Q: The surface of interest is a patch of the putative tRNA (cytidine(34)-2'-O)-methyltransferase where two helices meet nearby strands and loops, and a nanobody of 118 residues covers it. The target sequence, possibly one domain of the protein, and the starting binder are below, each numbered sequentially along the chain.
Target: MALHVVLFQPEIPANTGNIARTCAATNTALHLIRPLGFSTDDKMLRRAGLDYWEFVNIHYYDSLDHFFQQNQNGDFYYITKFGKRYYTSYDFSDPSKEIFFIFGRETTGLPKELLAENEDRCLRIPMTENVRALNLSNTAAILVYEALRQQSFHGLS
Starting binder: QVKLEESGGGLVQAGGSLRLSCAASGRTSIIFSVGWFRQTPGKERELVAAIYLEDGSTHYADSVKGRFTISRDNAKSTVYLQMNSLKPEDTAVYYCAAYRRLKPQGYWGPGTQVTVSS

Structure prediction before any mutation:
Amino acid sequence: MALHVVLFQPEIPANTGNIARTCAATNTALHLIRPLGFSTDDKMLRRAGLDYWEFVNIHYYDSLDHFFQQNQNGDFYYITKFGKRYYTSYDFSDPSKEIFFIFGRETTGLPKELLAENEDRCLRIPMTENVRALNLSNTAAILVYEALRQQSFHGLS
Amino acid sequence: QVKLEESGGGLVQAGGSLRLSCAASGRTSIIFSVGWFRQTPGKERELVAAIYLEDGSTHYADSVKGRFTISRDNAKSTVYLQMNSLKPEDTAVYYCAAYRRLKPQGYWGPGTQVTVSS
Repeated sequence: MALHVVLFQPEIPANTGNIARTCAATNTALHLIRPLGFSTDDKMLRRAGLDYWEFVNIHYYDSLDHFFQQNQNGDFYYITKFGKRYYTSYDFSDPSKEIFFIFGRETTGLPKELLAENEDRCLRIPMTENVRALNLSNTAAILVYEALRQQSFHGLS
Repeated sequence: QVKLEESGGGLVQAGGSLRLSCAASGRTSIIFSVGWFRQTPGKERELVAAIYLEDGSTHYADSVKGRFTISRDNAKSTVYLQMNSLKPEDTAVYYCAAYRRLKPQGYWGPGTQVTVSS
């Protein structure tokens, strides 16, 4: 499997737990960049993802720079409301590539410096003006399943 | 532009030691971190050790903890990998890579071969 979800300093344990469920269902690796806003023993995390956490390949990192060094061959995409292109604009169809979808903090998103250095890889999910953002777990599911759709859901039924 | 050159590779018997050097030239002031990587035929490059030049903090792969040490000189233009207690499994081409802050793309050296015979 060539799909990866990356959470930068996630703050809300229920969101991370729900994302872990999506990752378990799709054989997607989960990457968590510290600091986390919760303990991995947190009751809400266990409640939201207790049956699924053990089925996910989970990796931890102390910084974005550490993450990039560990994953130097990756194709990185930054999911942000500031992205100039829709999340559907890139080719995710090659299952041999290591594709990483990077999501920011629930409150403040991804660091502005990161986005400025990577503008051509910043993607947005189009939405109406009635909401400021979708829940983090929904955005992760949308990106994972768009990539899977492009791969014709290979290995899933 | 940053240019990197590795040196210190070669043939060594199991249990022996080597010290690799990564010399940086050009616009070295933009370097935030340096990593040592290795690659065996048919496998992807793997991070072996990293050093952050701002605070000197380090990271090591589990397979080399306690045997390898990454360090830098006072001029911060050369980074070293001291490799002790070498095993045949450590045989690989070793690369250094320098990174700007928050950029996934690194500047890479051409690599140096390390061969550990039994």
What holds the two together at the start?

A: On the target, one helix offers Leu64, Asp65, His66, Phe68, Gln69 and Gln70, and a second offers Glu113, Leu114, Glu117 and Asn118. Phe76 and Tyr78 lie on strands, with loop residues such as Asp62 and Gln72 alongside. The binder's CDR3 does much of the work: Arg100 and Lys103 form salt bridges with target Glu117, Arg101 forms one with Glu113, Leu102 sits against Leu64, Glu113 and Leu114, and Pro104 rests on Phe68 and Phe76. CDR1, CDR2 and the framework cover Asp65, His66 and the glutamines. All of this is modelled: the structures and the shifts in binding are computed, and none has been measured.

Q: Start with binder Leu102 in CDR3, which touches target Leu64, Glu113 and Leu114 while its backbone hydrogen-bonds to Asp65. Would the p.Leu102Ile variant hurt the binder's grip on the target?

A: Yes, it is predicted to weaken binding by a large margin, so Leu102 stays. The model finds no reliable placement for the variant, so there are no new contacts to read. Isoleucine is as greasy as leucine but branches closer to the backbone, and that change of shape may be what the site resists.

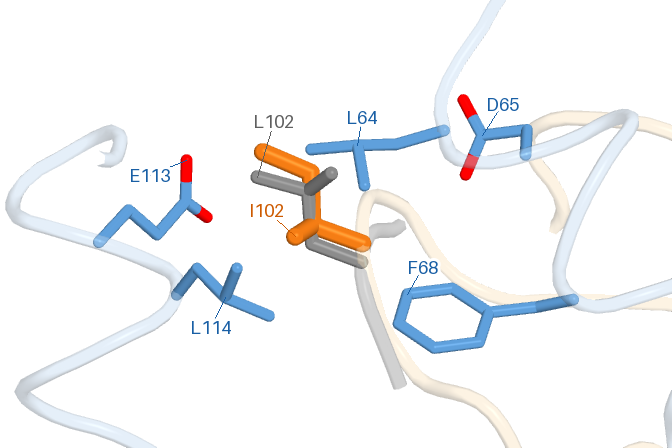
Close-up of p.Leu102Ile, with the old side chain in gray, the new one in orange and target Leu64, Asp65, Phe68, Glu113 and Leu114 in blue. The close-ups each come from a single predicted structure, whose polar contacts are dashed; a bond that most other predictions lack is treated as absent in the text.

Q: Now pair that replacement with one at its neighbour Arg100, which forms a salt bridge with target Glu117. Does p.Arg100Phe + p.Leu102Ile leave binding intact?

A: No, it impairs predicted binding severely, and the starting binder remains the best design so far. Again the modelled complex is too uncertain to show where either new side chain goes. Phenylalanine has no charge to offer Glu117, which may add to the trouble, but this round cannot separate the two replacements.

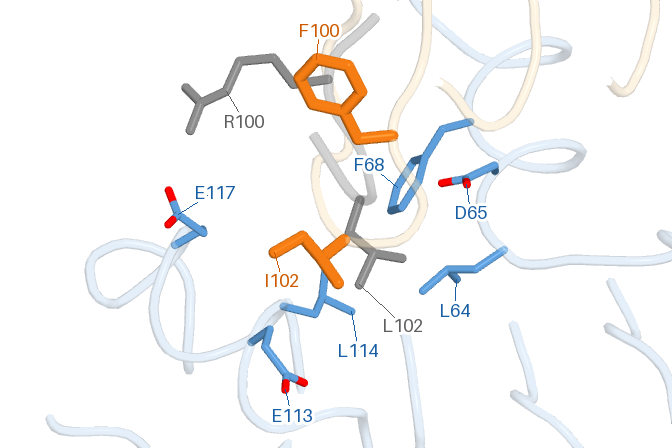
Close-up of p.Arg100Phe + p.Leu102Ile, with target Leu64, Asp65, Phe68, Glu113, Leu114 and Glu117.

Q: Next come CDR1 and CDR2. Binder Phe32 packs against target Asp65, and Tyr52 against Asp65 and His66. Would it be possible for you to tell me how binding shifts, if at all, with the p.Phe32Tyr + p.Tyr52Phe variant of this binder?

A: It shifts upward, by a large predicted margin, and both replacements are carried forward. Tyr32 still packs against Asp65, and Phe52 still covers Asp65 and His66. The listed contacts therefore do not explain the gain. Both positions keep an aromatic ring, while the hydroxyl group has in effect moved from 52 to 32. Which half matters more is unknown.

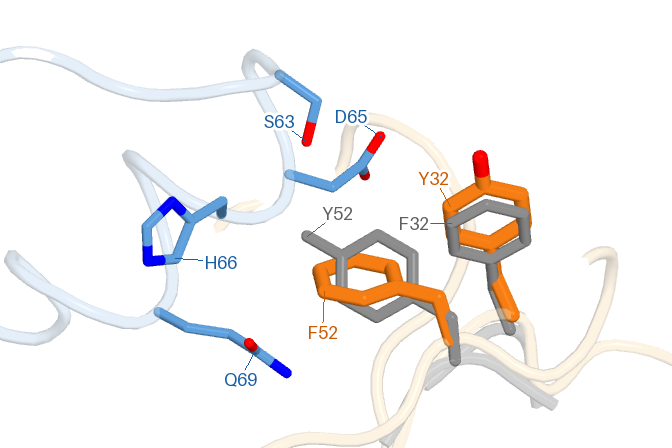
Close-up of p.Phe32Tyr + p.Tyr52Phe, with target Ser63, Asp65, His66 and Gln69.

Q: Back to binder Arg100 and its salt bridge with target Glu117, this time changed alone. Would the p.Arg100His variant hurt the binder's grip on the target?

A: Yes, it is expected to weaken binding greatly, and Arg100 is kept. The model cannot settle on a dependable pose, so histidine's own contacts stay unknown. A plausible reason is charge: histidine is mostly neutral near physiological pH, so it is a poorer partner for an acidic residue than arginine.

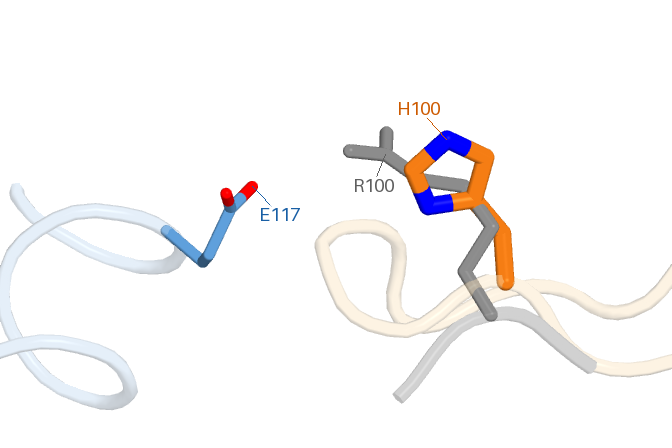
Close-up of p.Arg100His, laid onto the earlier design's pose, with target Glu117.

Q: What about a small, polar, uncharged side chain facing Glu117 instead? Does p.Arg100Asn leave binding intact?

A: No, it impairs binding, and the predicted loss is again large. The best design so far is unchanged. No trustworthy arrangement emerges for Asn100 either. Asparagine is shorter than arginine and carries no charge, so it cannot replace the salt bridge, which is the likeliest explanation.

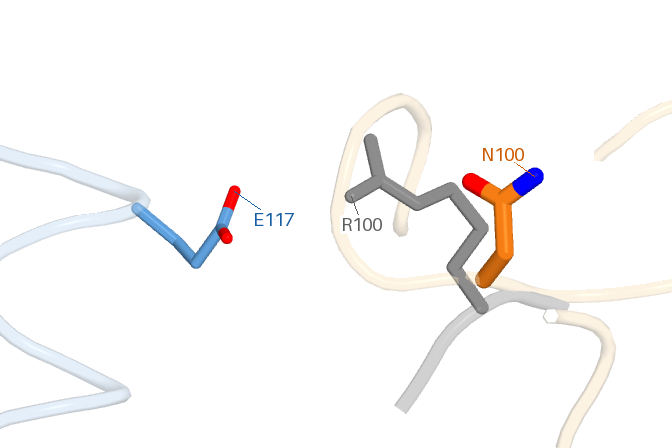
Close-up of p.Arg100Asn, laid onto the earlier design's pose, with target Glu117.

Q: Binder Tyr99, also in CDR3, packs against target Gln69. Would it be possible for you to tell me how binding shifts, if at all, with the p.Tyr99Phe variant of this binder?

A: It shifts upward, a plain predicted improvement, and Phe99 joins the best design so far. The new ring packs against Gln72 as well as Gln69. Elsewhere, binder Glu44 gains a hydrogen bond to target Asn73, and the backbone of Pro104 gains one to Gln72. Dropping a polar hydroxyl may let the ring settle more comfortably here, though the contacts gained elsewhere could matter as much.

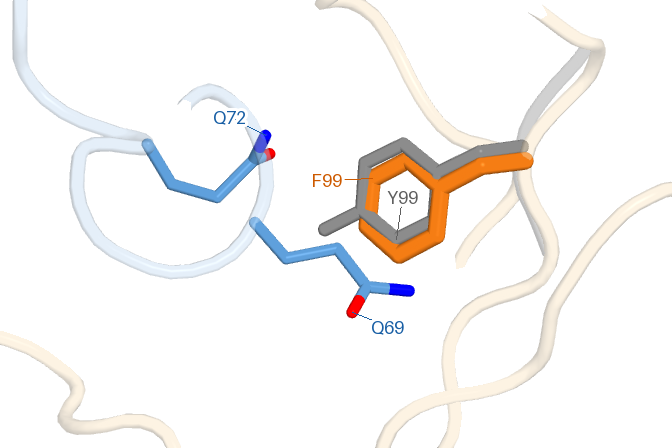
Close-up of p.Tyr99Phe, with target Gln69 and Gln72.

Q: Binder His59 in CDR2 packs against target Asp62 and His66. In the current model Arg100 makes only slight contact, with Asp65. Would the p.His59Lys + p.Arg100Tyr variant hurt the binder's grip on the target?

A: Yes, it would weaken binding, with a large predicted loss, so neither replacement is kept. The variant's pose is too unsure to reveal new contacts. Tyrosine removes the positive charge at 100, which fits the earlier failures there. Lysine's part is unclear, since a positive charge near Asp62 might have seemed reasonable.

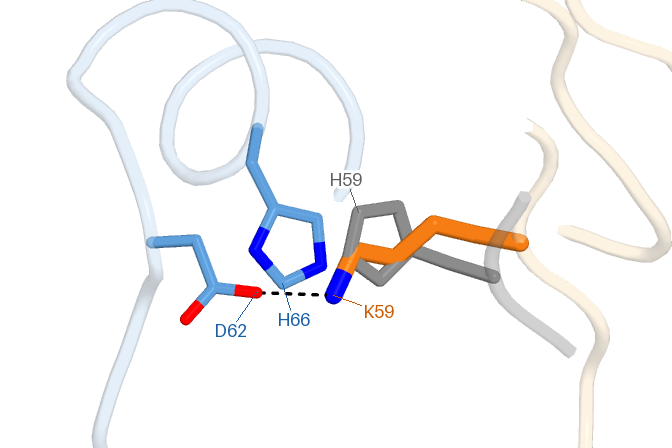
Close-up of p.His59Lys, from the variant that also carries p.Arg100Tyr, with target Asp62 and His66.

Q: Return to binder Leu102, still against target Leu64, Glu113 and Leu114, with its backbone bonded to Asp65. Does p.Leu102Pro leave binding intact?

A: No, it is predicted to impair binding heavily, and Leu102 stays in place. Nothing firm can be said about where Pro102 would sit, because the model is not confident of the complex. Proline is smaller than leucine and stiffens the backbone, so it probably suits this loop position poorly.

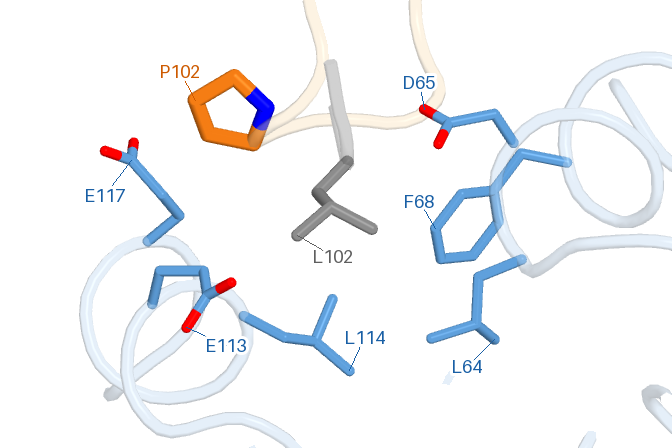
Close-up of p.Leu102Pro, laid onto the earlier design's pose, with target Leu64, Asp65, Phe68, Glu113, Leu114 and Glu117.

Q: Binder Ser33 in CDR1 hydrogen-bonds to target Gln69, while Gly106 in CDR3 has no steady contact with the target. Would it be possible for you to tell me how binding shifts, if at all, with the p.Ser33Glu + p.Gly106Tyr variant of this binder?

A: It shifts downward, and the predicted drop is large; both original residues remain. With no dependable pose, the new contacts cannot be described. One replacement adds negative charge close to a surface that includes Asp65, and the other adds bulk where there was none. Either could be at fault, or both.

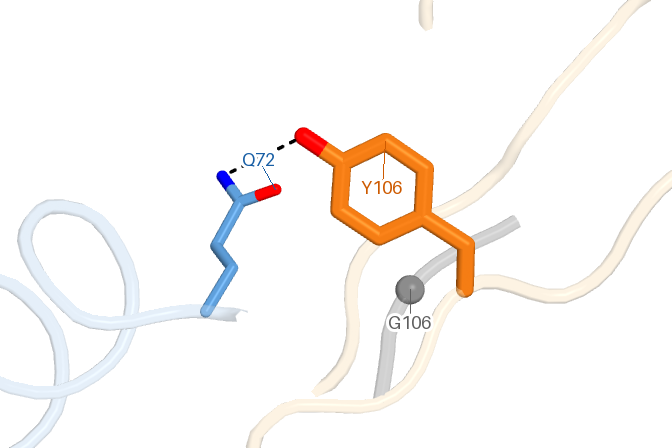
Close-up of p.Gly106Tyr, from the variant that also carries p.Ser33Glu, with target Gln72.

Q: The best design so far now differs from the start at 32, 52 and 99, so the first replacement can be asked about afresh. Leu102 has the same contacts as before. Would the p.Leu102Ile variant hurt the binder's grip on the target?

A: Yes, it would weaken binding, again by a large predicted margin, and leucine is retained. This time the pose can be read, and Ile102 keeps every listed contact: Leu64, Glu113, Leu114 and the backbone hydrogen bond to Asp65. The contacts therefore do not account for the loss. A subtler mismatch of shape is possible.

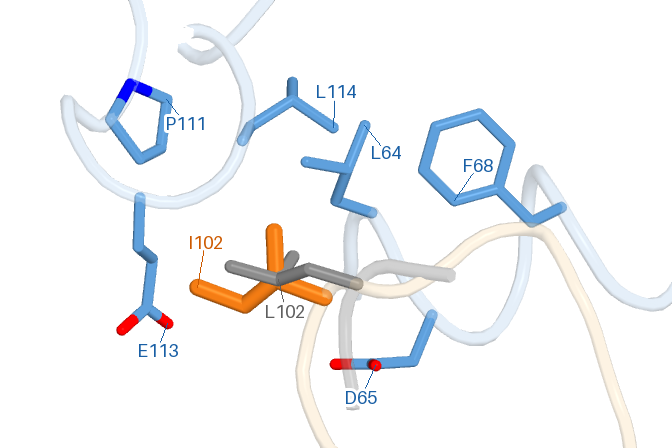
Close-up of p.Leu102Ile in the improved design, with target Leu64, Asp65, Phe68, Pro111, Glu113 and Leu114.

Q: Consider binder Ser33, hydrogen-bonded to target Gln69, together with Arg101, which forms a salt bridge with Glu113. Does p.Ser33Asn + p.Arg101Lys leave binding intact?

A: No, it impairs binding, with a large predicted loss, and neither replacement goes forward. Asn33 keeps the hydrogen bond to Gln69 and packs against it too. Lys101, however, only grazes Asp65 and Glu113, and the salt bridge is gone. That lost charge pairing may contribute, but the round does not isolate it.

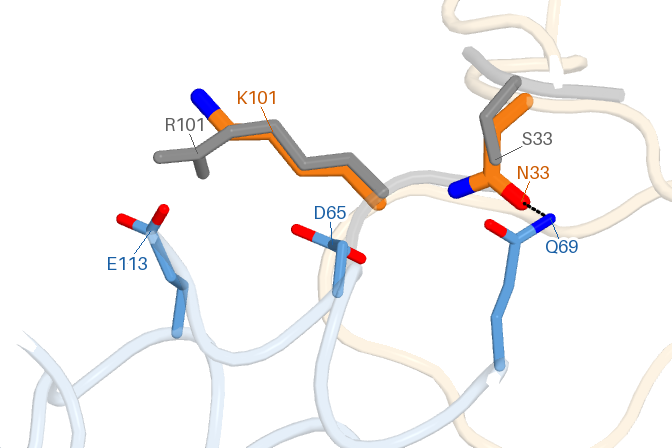
Close-up of p.Ser33Asn + p.Arg101Lys, with target Asp65, Gln69 and Glu113.

Q: Leu102 once more, with the same neighbours, but now an aromatic side chain takes its place. Would it be possible for you to tell me how binding shifts, if at all, with the p.Leu102Tyr variant of this binder?

A: It shifts upward, by a large predicted margin, and Tyr102 becomes part of the best design so far. It keeps leucine's contacts, adds packing on target Pro111, and its backbone also hydrogen-bonds to Asn118. Arg100 regains its salt bridge with Glu117, while Arg101 loses the one to Glu113 and Lys103 loses the one to Glu117. A broad aromatic ring probably covers this patch better than leucine does.

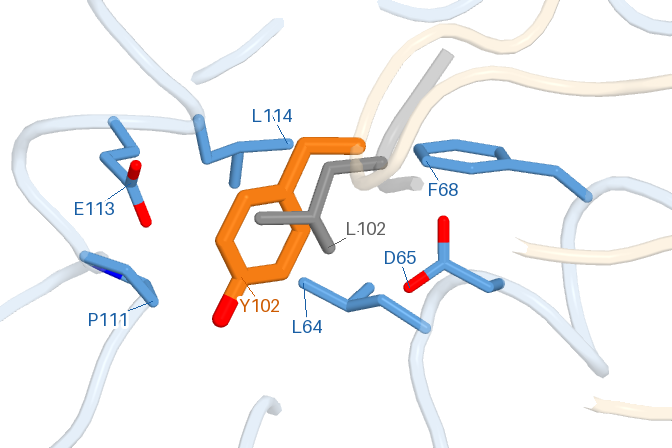
Close-up of p.Leu102Tyr, with target Leu64, Asp65, Phe68, Pro111, Glu113 and Leu114.

Q: Tyr102 now packs against target Leu64, Pro111, Glu113 and Leu114, and its backbone bonds to Asp65 and Asn118. Would the larger ring of the p.Tyr102Trp variant hurt the binder's grip on the target?

A: No, binding should hold about steady by prediction, and with no clear gain Tyr102 is kept. Trp102 retains all those contacts and also reaches Glu117, where Lys103 now packs too. The extra contact brings no evident benefit, perhaps because tyrosine's ring already covers the patch well.

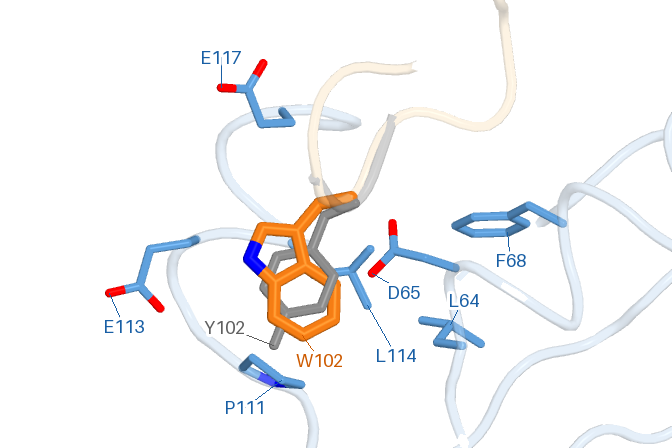
Close-up of p.Tyr102Trp, with target Leu64, Asp65, Phe68, Pro111, Glu113, Leu114 and Glu117.

Q: Binder Pro104 sits on target Phe68 and Phe76, and its backbone hydrogen-bonds to Gln72. Does p.Pro104Leu leave binding intact?

A: No, it impairs binding, a plain predicted loss, and Pro104 stays. Leu104 keeps those contacts and adds packing on Gln72, and Lys103 regains a salt bridge with Glu117. Yet Tyr102 loses its backbone bond to Asn118, Lys103 its hydrogen bond to the backbone of Glu117, and Trp108 its packing on Gln72. Leucine is more flexible than proline, so the loop may be held less well.

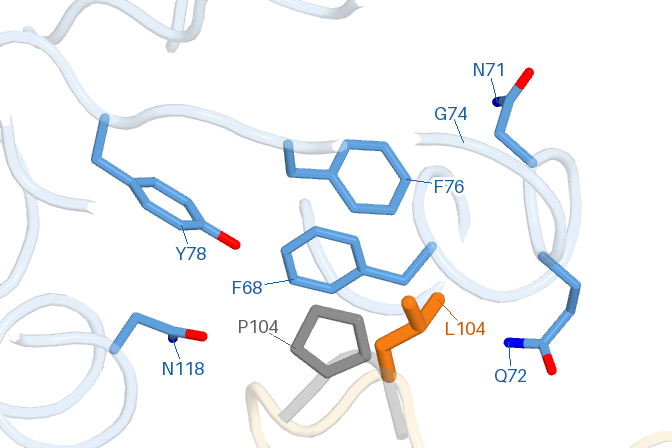
Close-up of p.Pro104Leu, with target Phe68, Asn71, Gln72, Gly74, Phe76, Tyr78 and Asn118.

Q: Binder Gly35 in CDR1 makes only slight contact with target Gln69, while Arg100 has its salt bridge with Glu117. Would it be possible for you to tell me how binding shifts, if at all, with the p.Gly35Gln + p.Arg100Gly variant of this binder?

A: It shifts downward, with a large predicted loss, and both original residues are kept. The model offers no convincing pose. Glycine has no side chain with which to answer Glu117, which agrees with the other losses at 100, but the bulkier Gln35 could also do harm.

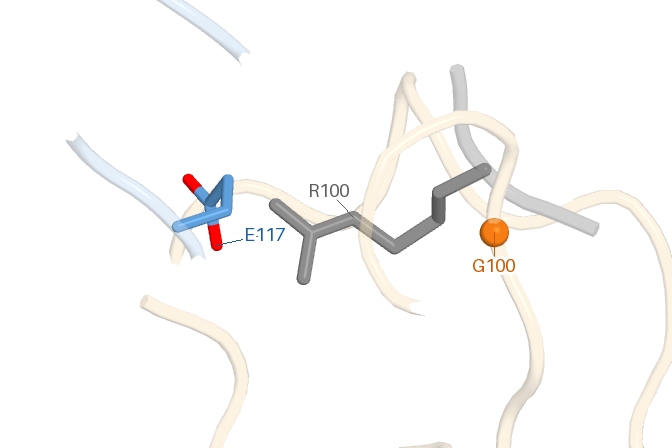
Close-up of p.Arg100Gly, from the variant that also carries p.Gly35Gln, with target Glu117.

Q: Take binder Phe52, packed against target Asp65 and His66, along with Pro104 on Phe68 and Phe76. Would the p.Phe52Leu + p.Pro104Leu variant hurt the binder's grip on the target?

A: Yes, it would weaken binding, and the predicted loss is large, so Phe52 and Pro104 remain. Leu52 still meets His66 but loses Asp65. Leu104 packs on Phe68, Gln72 and Phe76 without its backbone hydrogen bond. Ser57 gains a hydrogen bond to His66, but Phe37 loses Gln69 and Trp108 loses Gln72. The drop is larger than with p.Pro104Leu alone, which suggests that losing the ring at 52 adds to the damage.

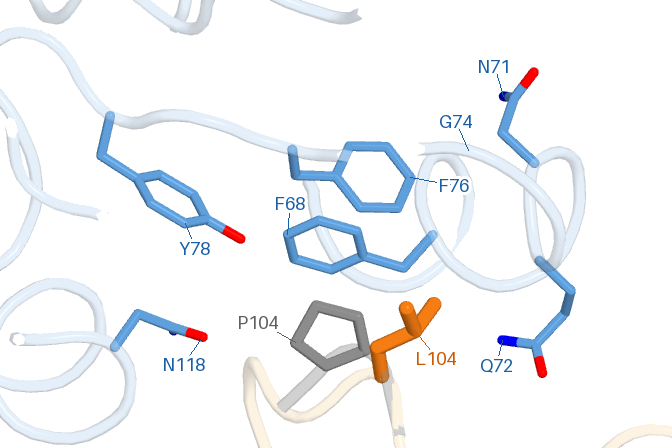
Close-up of p.Pro104Leu, from the variant that also carries p.Phe52Leu, with target Phe68, Asn71, Gln72, Gly74, Phe76, Tyr78 and Asn118.

Q: One question about Tyr102 is whether its hydroxyl matters, given its packing on target Leu64, Pro111, Glu113 and Leu114. Does p.Tyr102Phe leave binding intact?

A: Yes, essentially untouched, according to the prediction, and Tyr102 is kept for want of a clear gain. Phe102 still packs on Pro111, Glu113 and Leu114 and keeps both backbone hydrogen bonds, though the contact with Leu64 is no longer listed. The ring seems to matter more than the hydroxyl.

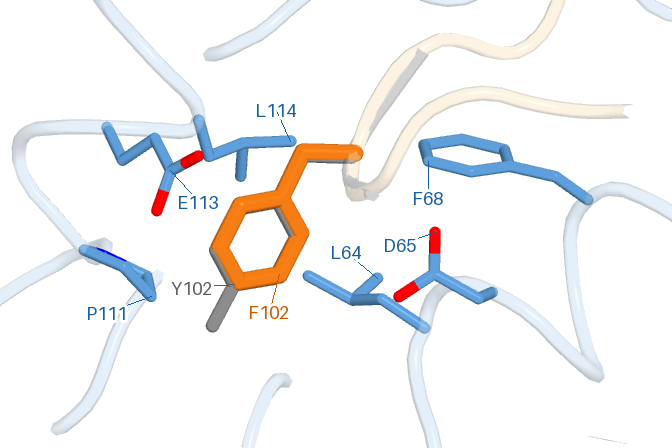
Close-up of p.Tyr102Phe, with target Leu64, Asp65, Phe68, Pro111, Glu113 and Leu114.

Q: Which design comes out best overall, and what does this target want from a binder?

A: The best is the one carrying p.Phe32Tyr + p.Tyr52Phe + p.Tyr99Phe + p.Leu102Tyr, predicted to bind far better than the start.
Final binder: QVKLEESGGGLVQAGGSLRLSCAASGRTSIIYSVGWFRQTPGKERELVAAIFLEDGSTHYADSVKGRFTISRDNAKSTVYLQMNSLKPEDTAVYYCAAFRRYKPQGYWGPGTQVTVSS

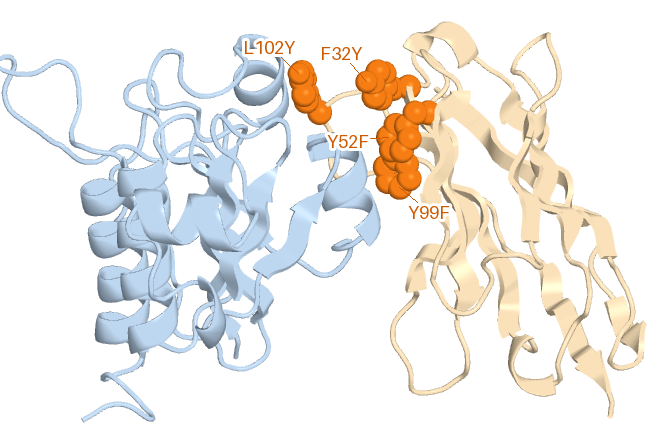
The whole final complex, with the target in pale blue, the binder in pale orange and the side chains that differ from the start as orange spheres.

The predictions favor a flat aromatic side chain at 102, against target Leu64, Pro111, Glu113 and Leu114. Tyrosine, tryptophan and phenylalanine score about alike there, while leucine is weaker, and isoleucine and proline are worse still. At 100 they favor arginine, facing Glu117: histidine and asparagine each fail alone, and every combination that removes the arginine fails too. Phenylalanine suits 99, beside Gln69 and Gln72, and proline suits 104, over Phe68 and Phe76.

Other lessons are less certain, because edits came together. Aromatic rings at 32 and 52 appear to suit Asp65 and His66, with tyrosine at 32 and phenylalanine at 52 the favored pair. Serine at 33, beside Gln69, and histidine at 59, near Asp62 and His66, are best left alone until each is tested singly, as are Gly35, Arg101 and Gly106. Above all, the predictions advise against giving up the positive charge opposite Glu117 or the broad ring at 102. They also warn that keeping the same contacts does not guarantee the same binding, as isoleucine at 102 shows.